The target was a DUF1499 domain-containing protein. Its binding site combined a strand-and-loop stretch of hydrophobic and basic side chains with neighboring loops and part of a helix.

Target sequence: MAGTNESSRALQRLAPCPSSPNCVSTLSTSDRHRIEPYRYRGSLDEARRRLKEVIVAQRGARIVKEDEIYLHVEFTSRIFRFVDDVEFLFDDETKTIHFRSASRTGYSDFGVNRNRMEEIRRLLNGKR

The starting design, a 63-residue minibinder with three helices: QELTEEERKKILRKIIMRILIKRLKEKYGLVFTVKTPEQAGMLYRKAEGLDPELVEEIYKEVE

Here is the predicted structure of the unmutated complex.
């Protein structure tokens, strides 16, 4: 069973979205939760460094856990203390960043989680 | 007679919500009635999703 690889097990680190709409995941097949992963060129280390640079520039972001292929970020709203958990998982074989962005509380986030991940995508792909 | 940090936060939330309701009506024609803290949080969350720059502007005005 050496063929059951670390990438497949690593993807299990991203929990499924619950039924509530305040979650998006690149691994979800549901239209409600589905979102495109990020793609990268170059090395894993460079892609990870660049993602972290974009994240720490975002308001309310705090990196709470990381390793070579994984990044967990908490995003906290300024005055109402809503916390969203964003987890990234790098798959260097496919040059893909999988992620899950989910609110800890409430039912609807009115698109905050999806909008955040699309803004990060834009910054990763955008101007220098 | 000093306000606690918690009391200051409640006052700030009320001020921000008052401004936010007015600005959302002016910019988008949206009308809201907010009667509970939970409704205030949901409106703020909706505003973050709809117009995060507006939310930031309001925060800076009352800071």

The site took in target residues S77 through D84, along with R59, S103 and the region from D109 to N115. All structures and binding effects here were predicted, not measured. Each variant was made from the best design so far, the current lead, and compared with it.

The first edit was R45M in binder helix 2. The arginine formed a salt bridge with target D84, hydrogen-bonded to S103 and lay against F82, D109, F110 and V112. Grafting in methionine greatly loosened the predicted grip, and no reliable bound arrangement emerged. Methionine is long but can replace neither polar interaction, which probably explained the loss.

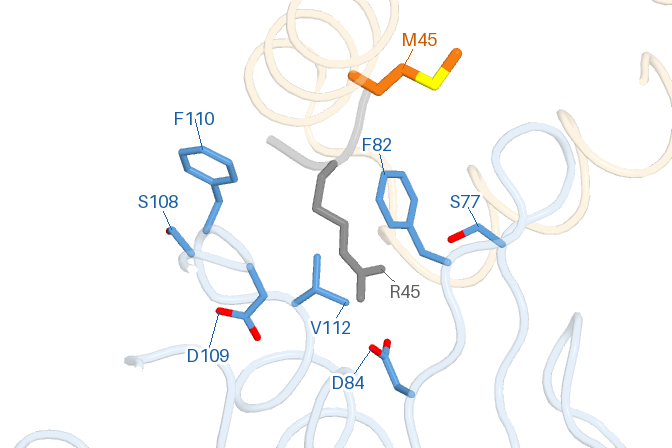
R45M laid onto the earlier design's pose, with the old side chain gray, the new one orange and target residues, including F82, D84 and F110, blue. Only one of the repeated predictions is pictured each time, with dashes for its possible hydrogen bonds; the text follows the consensus of the predictions, so the two can differ.

K9L replaced a helix 1 lysine that had no lasting contact with the target. The edit was predicted to enhance affinity and joined the current lead. Leucine reached target I79, likely extending the hydrophobic cover over that loop residue.

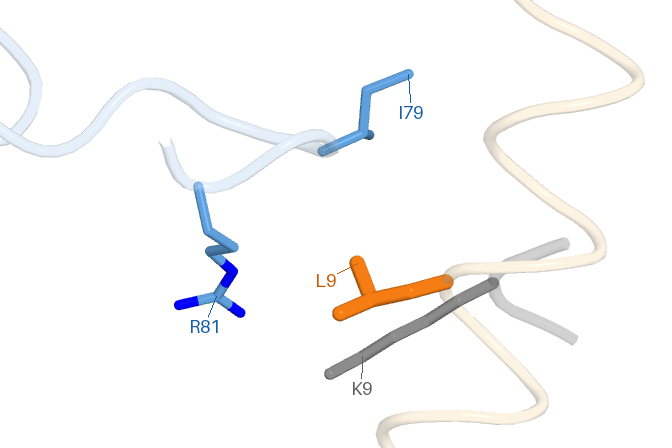
K9L beside target I79 and R81.

E48H changed a helix 2 glutamate that, in the current lead, only grazed target S77 and V112. It seemed to leave modelled complex formation about the same and was not kept. Histidine rested against V112 and binder E6 gained a salt bridge to target R81, but some packing on target R78, I79 and F80 was lost, so the changes may have cancelled.

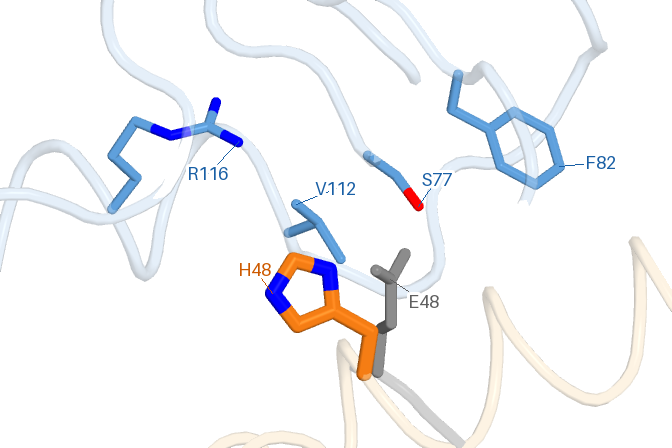
E48H with target S77, F82, V112 and R116.

Next came Y59E in helix 3, where the tyrosine leaned on target R78 and I79. Predicted binding rose, and the edit was carried forward. Glutamate kept the I79 contact, while binder Y44 shifted from target I79 to S77. No new salt bridge appeared, but a negative charge plausibly suited the nearby target arginines, R59 and R78.

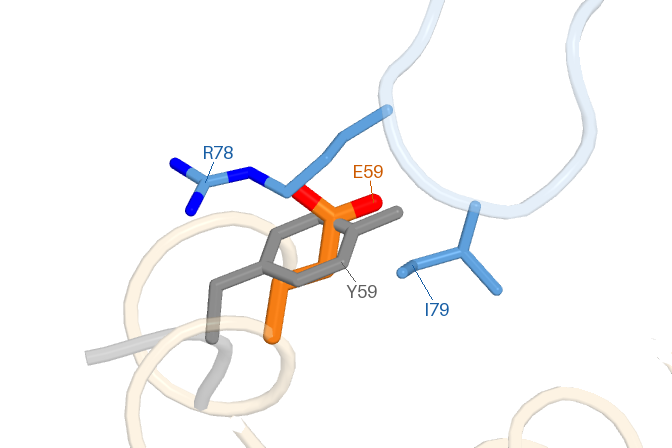
Y59E next to target R78 and I79.

R45E/E56K reversed the charges of two binder residues: R45, paired with target D84, and E56 in helix 3, paired with target R59. Under these edits, computed affinity moved sharply downward, with no convincing placement of the binder. Both salt bridges would have become like-charge pairs, a likely cause, though their shares could not be separated.

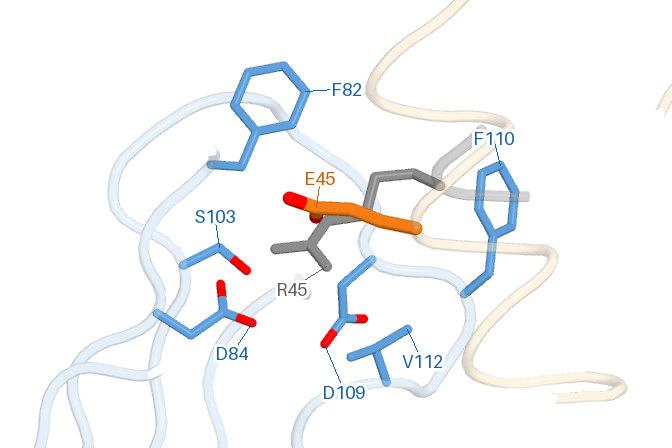
R45E near target F82, D84, S103 and F110.

E48F/E59Y put aromatic rings in place of binder E48, which brushed target S77 and V112, and E59, which touched I79. Adding the pair to the current lead left its expected hold far weaker. The complex was too uncertain for contacts to explain this, though removing acids near a basic surface may have contributed.

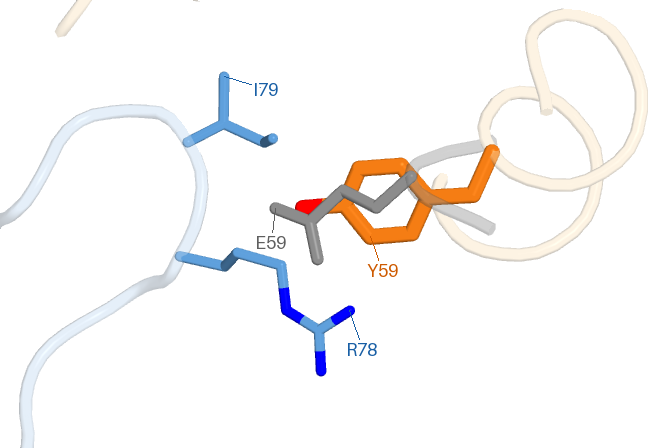
E59Y with target R78 and I79.

L12R/G41Q altered a helix 1 leucine resting on target I79 and a helix 2 glycine just within reach of F80 and F82. The variant was classed as affinity-reducing in the prediction. Q41 made fuller contact with both phenylalanines, but R12 found no stable partner. Losing hydrophobic cover on I79 may have outweighed any gain, or glutamine may have fitted poorly.

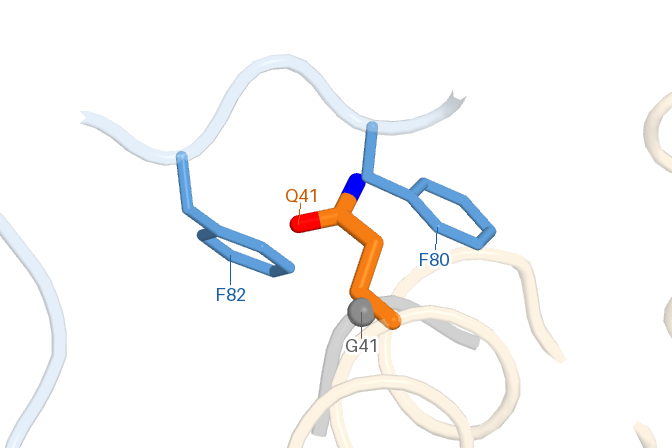
G41Q beside target F80 and F82.

R13M/K46H changed binder R13 in helix 1, which hydrogen-bonded to the backbone of target I79 and lay against F80, and K46 in helix 2, which touched F110. Relative to the current lead, the pair seemed to strongly disfavor the modelled complex. M13 contacted I79 and F80, and H46 stayed on F110, but the hydrogen bond vanished and binder L9 and L12 came off I79. The arginine may have helped seat helix 1, although neither edit was tested alone.

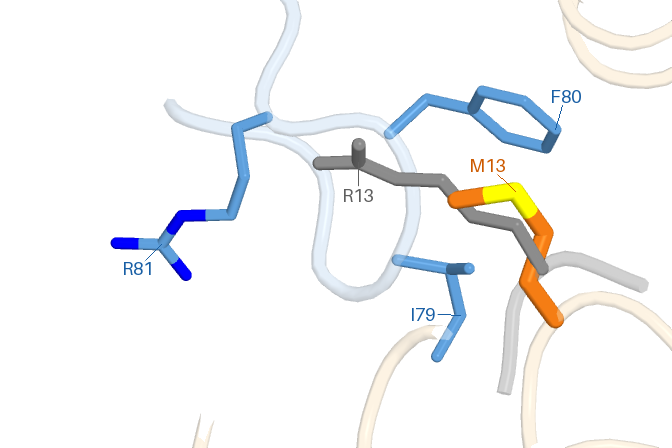
R13M with target I79, F80 and R81.

K46F/E56V replaced that same lysine on target F110 and the glutamate bridged to target R59. Binding rose in the model, and this variant became the current lead. F46 sat against F110, and V56 kept contact with R59 without the salt bridge. Ring-on-ring packing was a plausible source of the gain, but the result belonged to the pair.

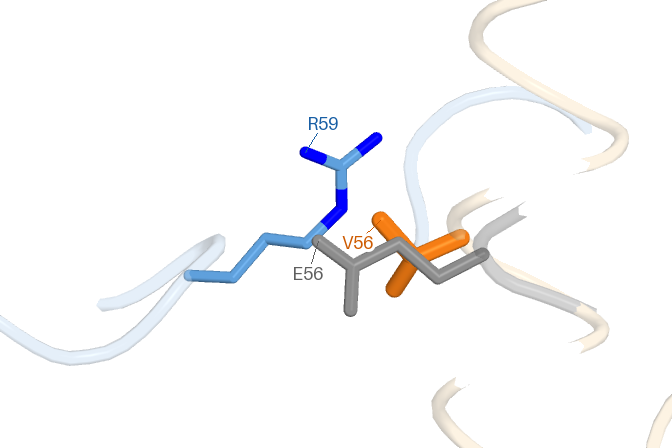
E56V beside target R59.

G49A/E59Y changed a helix 2 glycine that skimmed target F110, V112 and N115, plus binder E59, which touched I79 and by now formed a salt bridge with target R59. With these edits, predicted affinity moved far downward. A49 met F110 and Y59 kept I79, but the bridge was gone, as was the packing of binder E63 on target R78. Losing the acid probably hurt, in keeping with Y59E, and the added methyl could also have crowded the interface.

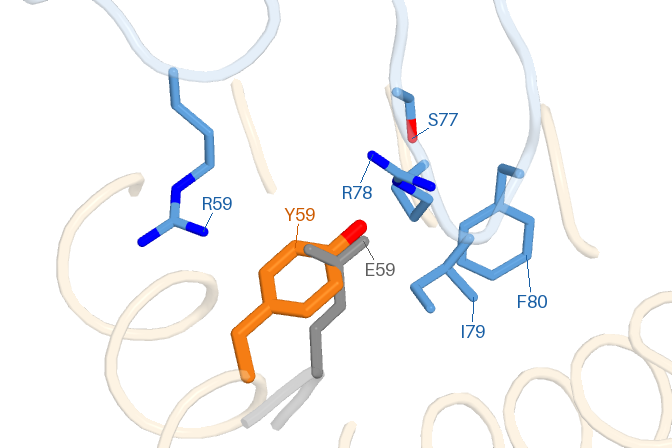
E59Y among target R59, R78, I79 and F80.

R13P changed only the arginine bonded to the target I79 backbone. Putting it into the current lead loosened the computed grip severely. Proline touched I79 and F80 but made no hydrogen bond, and binder L9 lost I79. It probably strained the helix as well.

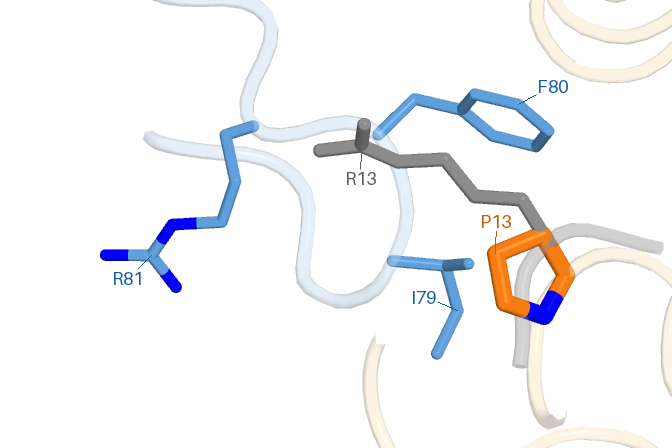
R13P near target I79, F80 and R81.

R45I swapped the binder's partner for target D84 and S103 for a branched hydrophobic residue. The prediction classed it as strongly affinity-reducing. Isoleucine still lay against F82, D109 and F110, but both polar interactions disappeared. As with methionine, hydrophobic bulk alone apparently could not do the arginine's job.

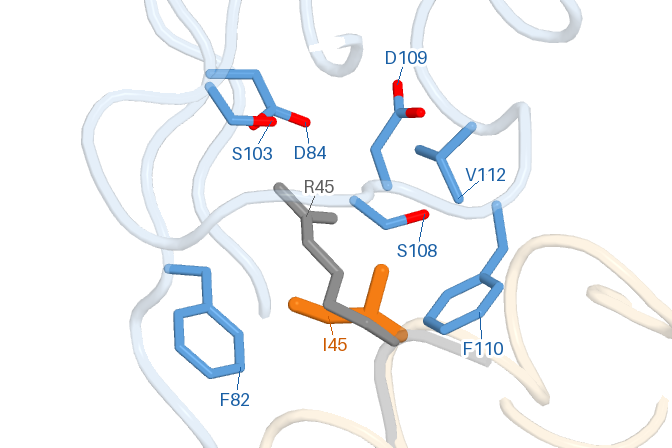
R45I with target F82, D84, S103, D109 and F110.

F46G removed the binder ring that lay against target F110. Compared with the current lead, it appeared to disfavor complex formation in the model. Glycine scarcely reached F110, suggesting that side-chain packing there mattered, although its flexibility may also have weakened helix 2.

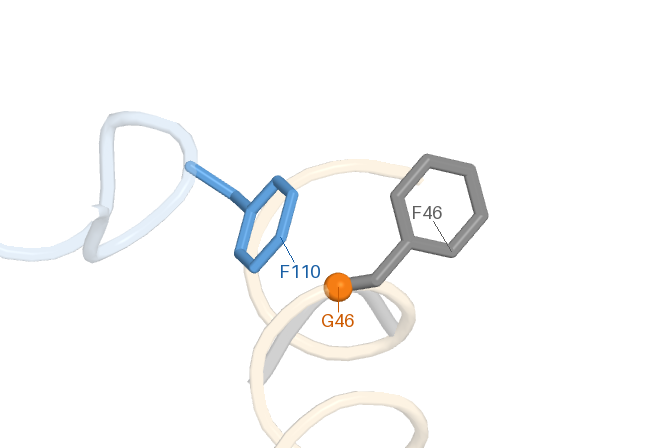
F46G beside target F110.

R13L/E59F put hydrophobic side chains in place of the arginine on the target I79 backbone and the glutamate paired with target R59. Predicted binding dropped steeply, and the binder had no dependable docked position. Neither replacement could make its predecessor's polar interaction, so either or both may have been responsible.

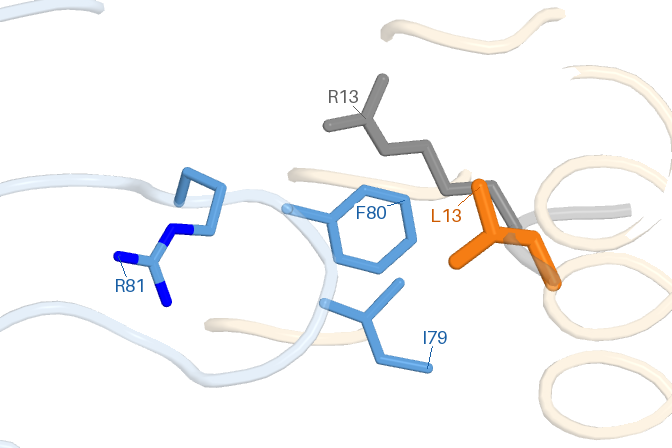
R13L with target I79, F80 and R81.

R13W placed a large aromatic where the arginine met the target I79 backbone and F80. Under this edit, expected affinity fell a long way. Tryptophan kept F80 but lacked the hydrogen bond, and binder L12 lost I79. That fitted the other replacements here, with arginine's reach and donor geometry likely counting for more than size.

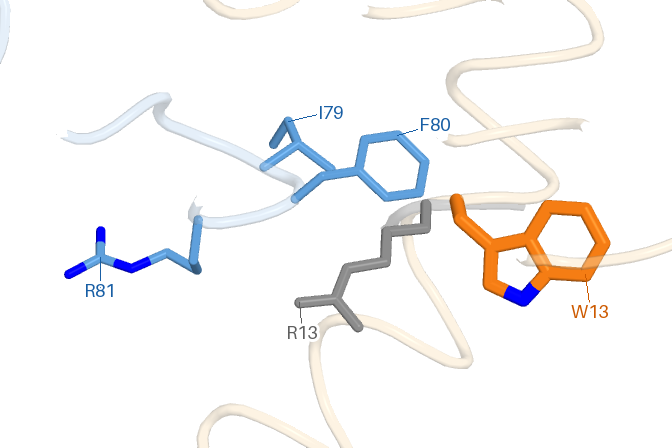
R13W next to target I79, F80 and R81.

R45N/E63Y changed the arginine that engaged target D84 and S103, along with the binder's C-terminal glutamate, which was salt-bridged to target R78. Grafting both onto the current lead greatly weakened its modelled grip and left no trustworthy complex. Asparagine was presumably too short, as well as uncharged, to stand in for arginine, while tyrosine gave up the charge facing R78.

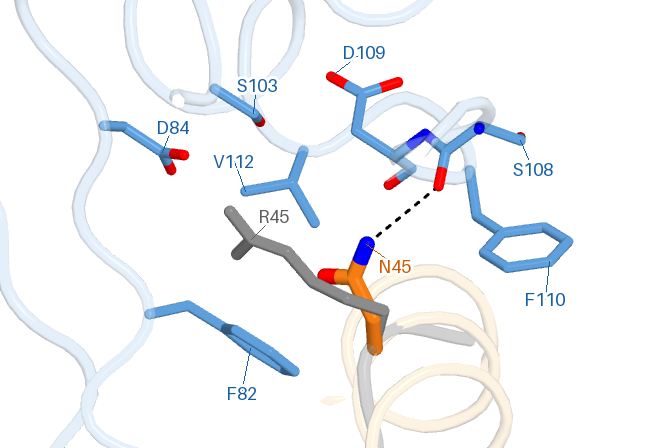
R45N near target F82, D84, S103 and F110.

I16F/K60D replaced a helix 1 isoleucine on target I79 and a helix 3 lysine that hardly met target R59. The pair was predicted to be affinity-enhancing and entered the current lead. F16 settled against target F80, and D60 formed a salt bridge with R78. Binder R13, E48 and E59 also gained contact with target I79, V112 and R78, respectively. Aromatic packing and better charge matching may both have helped.

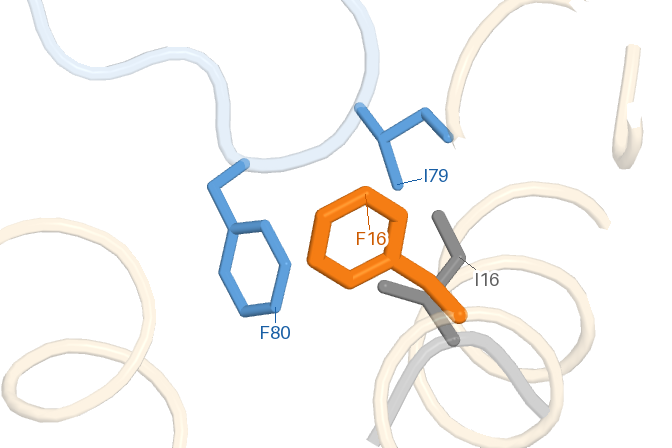
I16F with target I79 and F80.

L12V/D60I shortened the leucine on target I79 and removed the aspartate paired with R78. Relative to the current lead, these edits seemed to heavily disfavor predicted complex formation, and no clear binding mode remained. The missing charge, the shorter reach and the poorer fit of beta-branched residues in helices were all possible causes.

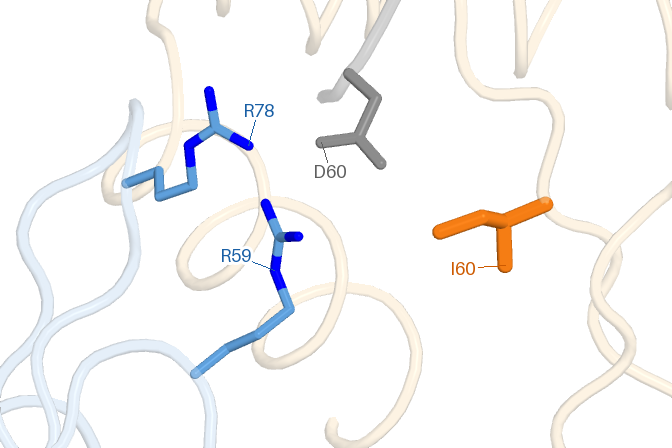
D60I laid onto the earlier design's pose, with target R59 and R78.

The best design overall carried K9L/I16F/K46F/E56V/Y59E/K60D. It was predicted to bind far better than the start, with a confidently modelled interface.

Final sequence: QELTEEERLKILRKIFMRILIKRLKEKYGLVFTVKTPEQAGMLYRFAEGLDPELVVEIEDEVE

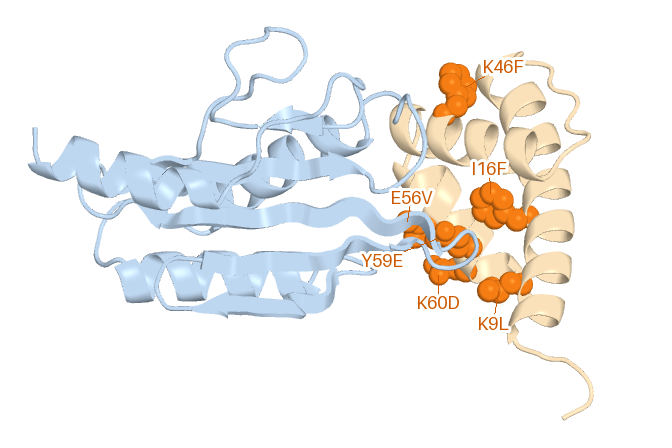
The whole final complex, with the target pale blue, the binder pale orange and side chains that differ from the start as orange spheres.

For this target, the predictions favored arginines at binder positions 13 and 45, each combining packing with a specific polar interaction. R13 bonded to the target I79 backbone, and R45 engaged D84 and S103. Around them, the preferred surface was hydrophobic: leucines at 9 and 12 over target I79, F16 with M17, A40 and Y44 around target F80, F46 against target F110, and V56 against target R59. Acids at binder positions 59, 60 and 63 suited the basic patch around target R78. The support for L12, F16, V56, D60 and E63 came from paired edits, so it was less direct, and M17, A40 and Y44 were never varied.

The predictions argued against replacing either arginine, even with a residue that preserved the packing, and against stripping the side chain from position 46. They also disfavored variants that traded the acids at 59, 60 or 63 for aromatic or aliphatic residues.